# A helical minibinder on a Chryseobacterium DUF1287 protein

The binder covered a surface built largely from loops and short stretches of strand on a DUF1287 domain-containing protein from Chryseobacterium. Tyrosine, proline and aliphatic side chains lay among glycines, with charged residues toward either end. The 63-residue minibinder laid its first helix across this surface, and its second helix added contacts alongside.

Target sequence: MKKFFSIFIVLLFVFFGKAQAQFAQKLSDAALSLTKDKVTYDPAYYSIKYPNGDVASDKGVCTDVIIRAYRKLGIDLQKEVHEDMKKNFSKYPKKFGLKKPDTNIDHRRVPNLMVFFAKFGKSKSIETKPELYAPGDIVTWLLPGNLTHIGIVVNKKSADGKRYLIVHNIGAGQVIEDCLFKFTITGHYQYSK

Starting binder: MSDKDKKWILAHFLYYIGDAKKSKASKDYLKELKKDFQEFIKNHDFDDESKKIIEKIKKEFGL

All structures and binding effects described here were computed, and only experiments could confirm them.

## 1. G18→H

Binder G18, in the first helix, had no stable contact with the target. Given histidine there, the model expected improved binding, and the change was kept. H18 lay against target P43 and hydrogen-bonded to its backbone, while binder L14 also reached that proline. The added side chain probably made use of surface that glycine could not reach.

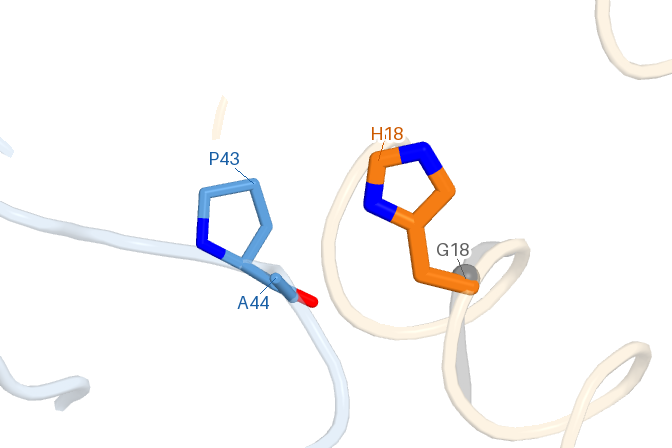
G18→H beside target P43 and A44, with the old residue in gray, the new in orange and the target's in blue. The close-ups each come from a single predicted structure, whose polar contacts are dashed; the text follows the consensus of the predictions, so the two can differ.

## 2. S23→W

Binder S23, late in the first helix, hydrogen-bonded to target R109. Per the model, binding with tryptophan fell far below that of the best design so far, and serine stayed. The indole touched target Y45, L98, D102 and I105, but the bond to R109 disappeared, as did the backbone hydrogen bond between binder S26 and target F96. Its bulk may have displaced the adjoining binder loop.

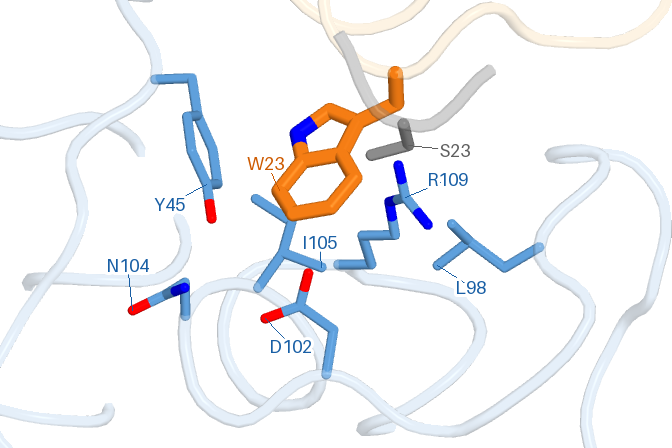
S23→W among target Y45, L98, D102, I105 and R109.

## 3. H12→I

Binder H12, midway along the first helix, nestled among target Y41, L143, L147, H149 and I170, hydrogen-bonding to Y41, H149 and the I170 backbone. Isoleucine appeared to leave predicted affinity much lower and was discarded. I12 touched only L147 and I170, and binder H18 lost its bond to target P43. Lost polar contacts or an awkward fit could have contributed, though this mutant could not distinguish them.

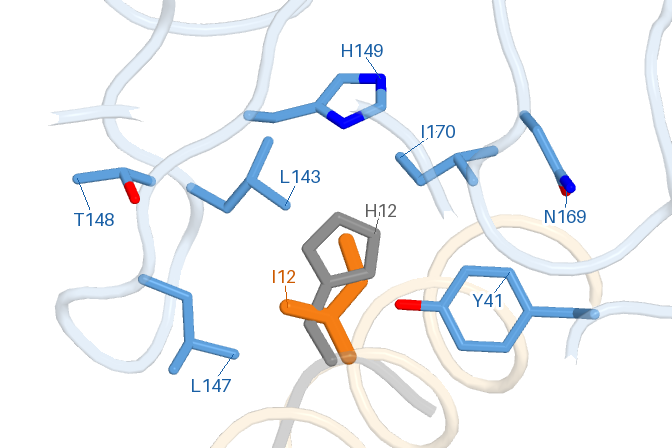
H12→I among target Y41, L143, L147, H149 and I170.

## 4. K22→V

Binder K22, in the first helix, rested against target Y45. Given valine, the model expected diminished binding, so lysine remained. V22 still touched Y45, and the contacts offered no clear explanation. Valine's weaker preference for helices was one possibility.

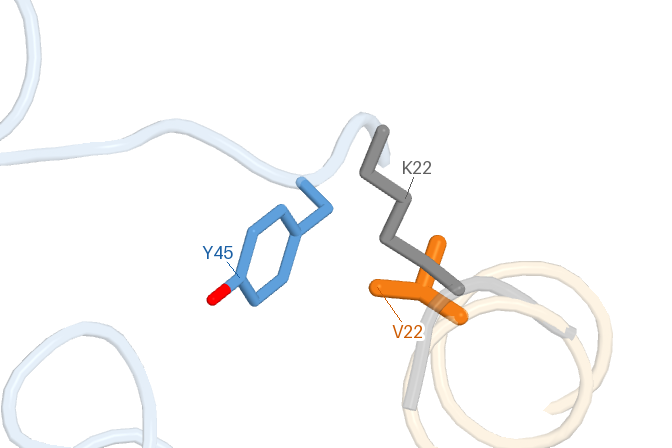
K22→V beside target Y45.

## 5. H12→W/K22→Y/Y29→M

Binder H12 occupied the site around target H149, K22 touched target Y45, and Y29, in the second helix, lay against target K95 and F96. Modelled binding moved sharply downward, and none of the changes was kept. The mutant could not be placed reliably on the target, so its contacts were unknown. Tryptophan may have crowded its site, but no single change could be blamed.

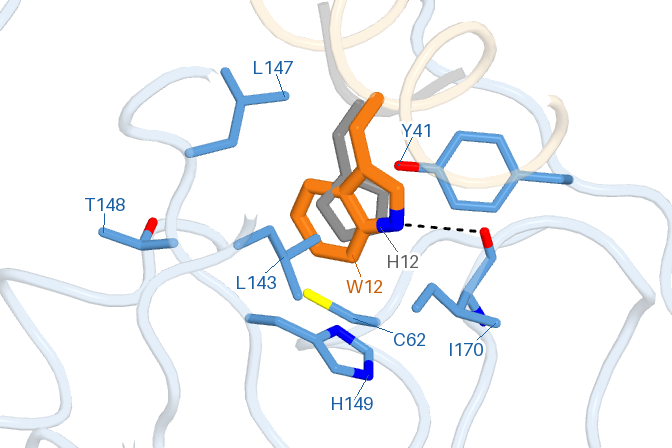
The H12→W change of this mutant, with target Y41, C62, L143, L147, H149 and I170.

## 6. H12→V

This mutant replaced binder H12, with its hydrogen bonds to target Y41, H149 and I170, by a small branched residue. Predicted affinity seemed to stay about where it was, and histidine was retained. V12 touched target L143, L147 and I170 without those bonds. Their loss alone therefore could not explain the isoleucine result, which perhaps reflected a poorer fit of the longer branch.

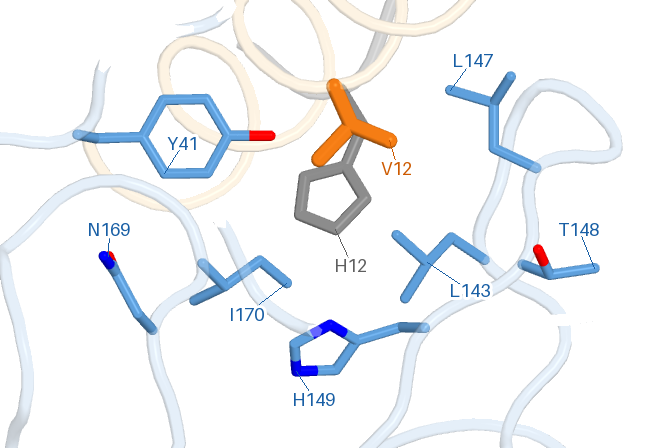
H12→V among target Y41, L143, L147, H149 and I170.

## 7. L33→F

Binder L33, in the second helix, only grazed target L147. With phenylalanine, the model expected weaker binding, and leucine stayed. F33 made fuller contact with L147, but binder H18 lost its hydrogen bond to target P43. The larger ring may have gained local packing by shifting the first helix.

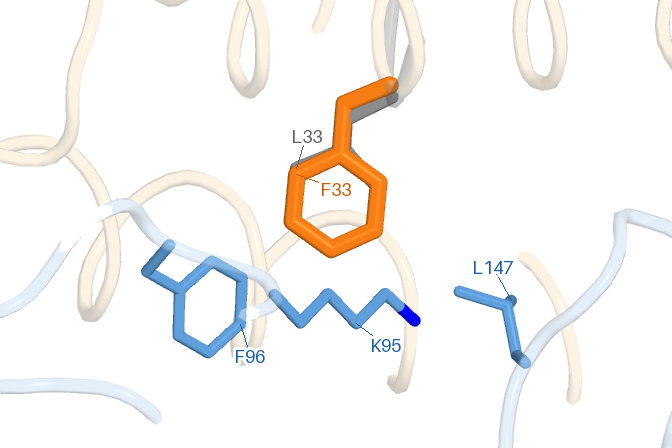
L33→F near target K95, F96 and L147.

## 8. F13→S

Binder F13, in the first helix, covered target G145 and L147. Per the model, binding dropped steeply with serine, and the change was rejected. S13 scarcely reached L147, and hydrogen bonds from binder H18, S26 and D36 to target P43, F96 and N146, respectively, were lost. The ring probably both buried nonpolar surface and helped seat the binder.

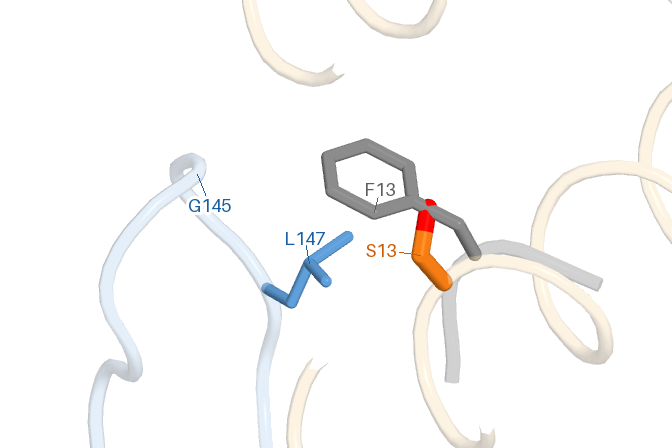
F13→S beside target G145 and L147.

## 9. W8→N

Binder W8, early in the first helix, spread across target I170, E177, K182 and F183. Asparagine appeared to leave predicted affinity much higher, and it joined H18 in the best design so far. N8 touched just I170 and G171. A smaller residue may have let the helix settle against this loop, although the contacts alone did not explain so large a gain.

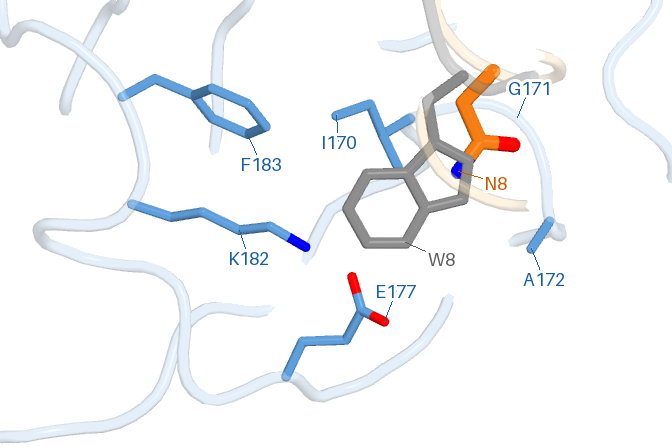
W8→N near target I170, G171, E177, K182 and F183.

## 10. Y16→N

Binder Y16, in the first helix, leaned on target L147 and hydrogen-bonded to the side chain and backbone of T148. Given asparagine, the model expected essentially unaltered binding, and the mutant was set aside. N16 merely brushed L147, and binder H12 lost its bond to target Y41. The tyrosine apparently contributed little overall, perhaps because its hydrogen bonds only replaced those available from water.

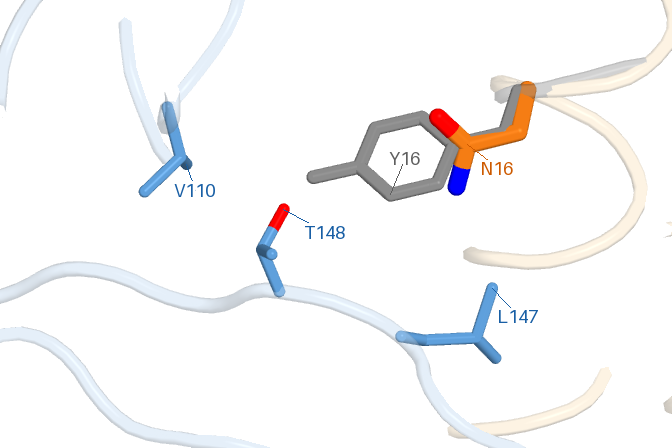
Y16→N near target V110, L147 and T148.

## 11. H12→S/Y16→N/H18→Y

Binder H12 hydrogen-bonded to target Y41, H149 and I170, Y16 to target T148, and H18 to target P43. Modelled binding moved neither clearly up nor down, and the best design so far stood. S12 and N16 made only glancing contacts, while Y18 lay against P43 without the hydrogen bond. Either these bonds were dispensable, or the new tyrosine offset their loss.

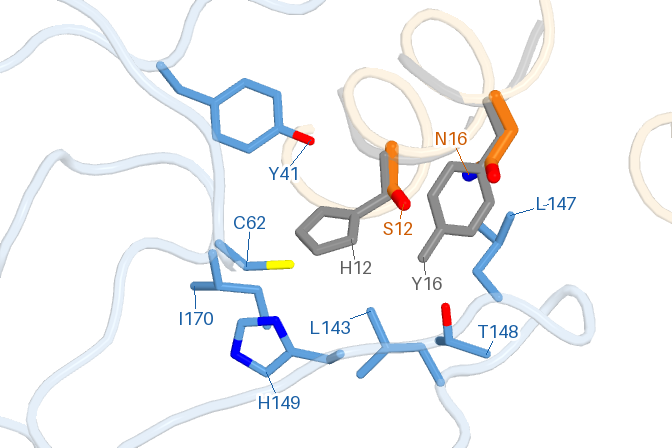
The H12→S/Y16→N changes of this mutant, with target Y41, L143, L147, T148, H149 and I170.

## 12. A11→L/Y15→F/Y16→N

In the binder's first helix, A11 touched target Y41, and Y16 engaged target L147 and T148. Binder Y15 lay among target P43, V61 and I105, hydrogen-bonding to the R108 backbone. Together the changes seemed to leave predicted affinity higher, and all were carried forward.

L11 reached target G171 as well as Y41, F15 kept its neighbors and traded the R108 bond for packing, and N16 hardly met L147. Binder H18 also gained contact with target A44. Since Y16→N alone had been neutral, the gain probably came from nonpolar fit at position 11, position 15 or both.

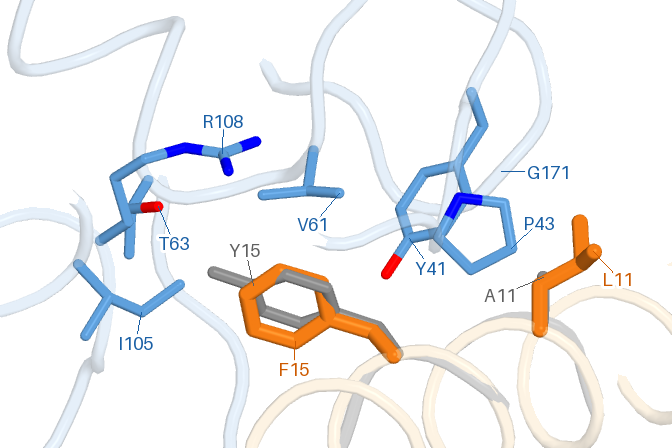
The A11→L/Y15→F changes of this mutant, with target Y41, P43, V61, I105, R108 and G171.

## 13. F40→V

Binder F40, in the second helix, rested on target P144. Given valine, the model expected much the same binding, and phenylalanine remained. V40 only skimmed target G145, which binder D36 now contacted. The ring seemed dispensable, possibly because binder M1 and I9 also covered P144.

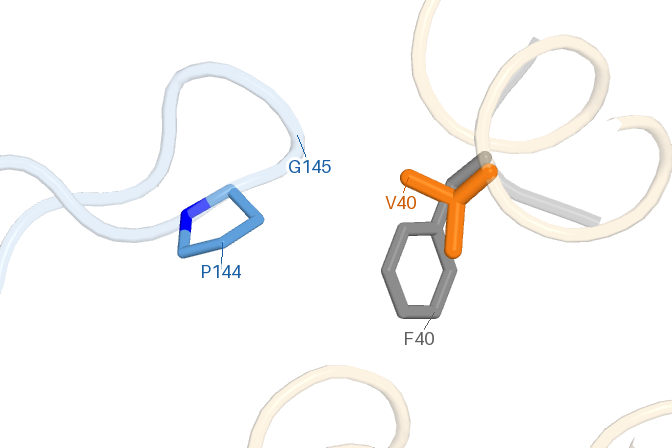
F40→V beside target P144 and G145.

## 14. H12→I

Binder H12, now surrounded by N8, L11, F15 and N16, still hydrogen-bonded to target H149 and I170 and touched Y41, L143 and L147. Per the model, binding with isoleucine stayed about level, and histidine was kept. I12 contacted only L147, while binder L11 and H18 lost touch with target G171 and A44, respectively. The same change had been very costly in mutant 3, suggesting that the altered neighbors made it easier to accommodate.

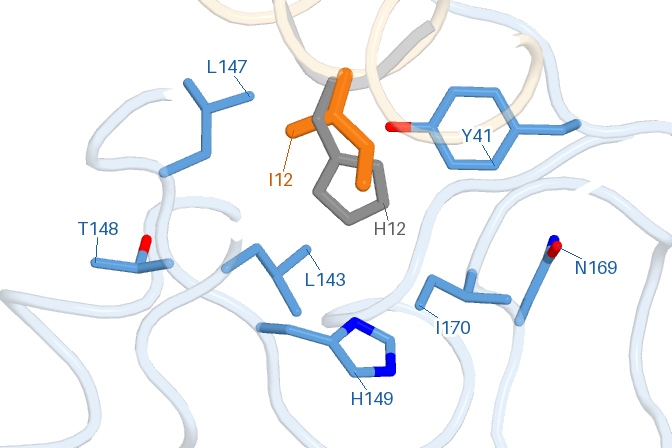
H12→I with target Y41, L143, L147, H149 and I170.

## 15. D5→M

Binder D5, near the start of the first helix, formed a salt bridge with target K182. Methionine appeared to leave predicted affinity about where it was and was not adopted. M5 lay against target I170 and F183, while binder L11 lost contact with target G171. New nonpolar packing may have roughly repaid the lost charge pair.

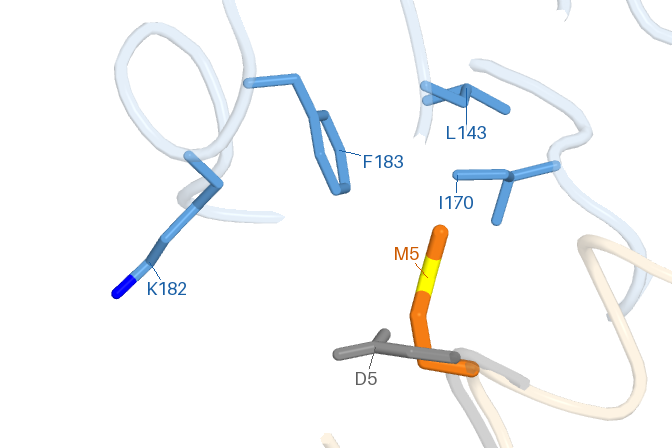
D5→M near target L143, I170, K182 and F183.

## The resulting design and the target's preferences

The best design overall was mutant 12, carrying W8→N/A11→L/Y15→F/Y16→N/G18→H. It was predicted to bind far better than the starting binder, with a confidently modelled interface.

Final binder: MSDKDKKNILLHFLFNIHDAKKSKASKDYLKELKKDFQEFIKNHDFDDESKKIIEKIKKEFGL

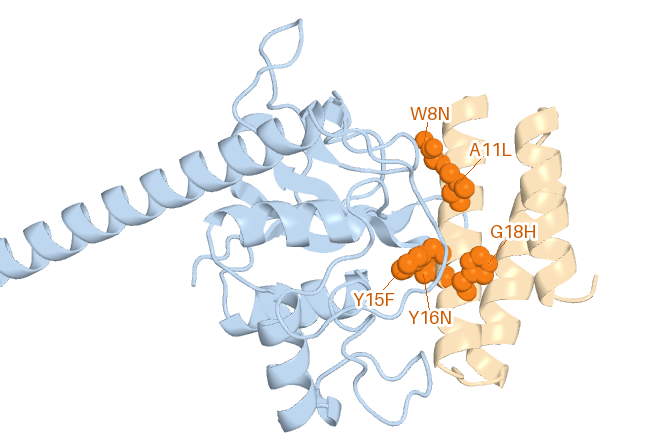
The final complex, with the target in pale blue, the binder in pale orange and the side chains that differ from the start as orange spheres.

The predictions favored an interface carried by the binder's first helix. They preferred phenylalanine at position 13 over target G145 and L147, a ring such as histidine at 18 against target P43, and a compact asparagine at 8 beside target I170 and G171. Leucine at 11 and phenylalanine at 15, tested only together, suited the nonpolar surface around target Y41, P43 and V61. Farther along, lysine was favored at 22 against target Y45, and a small hydrogen-bonding serine at 23 beside target R109.

Binder positions 5, 16 and 40 tolerated the replacements tried, and position 12 could do without its hydrogen bonds, although its tolerance of isoleucine depended on the surrounding sequence. The predictions argued against removing the ring at 13, placing valine at 22, or putting bulky aromatics at 8, 23 or 33, even where these touched more of the target.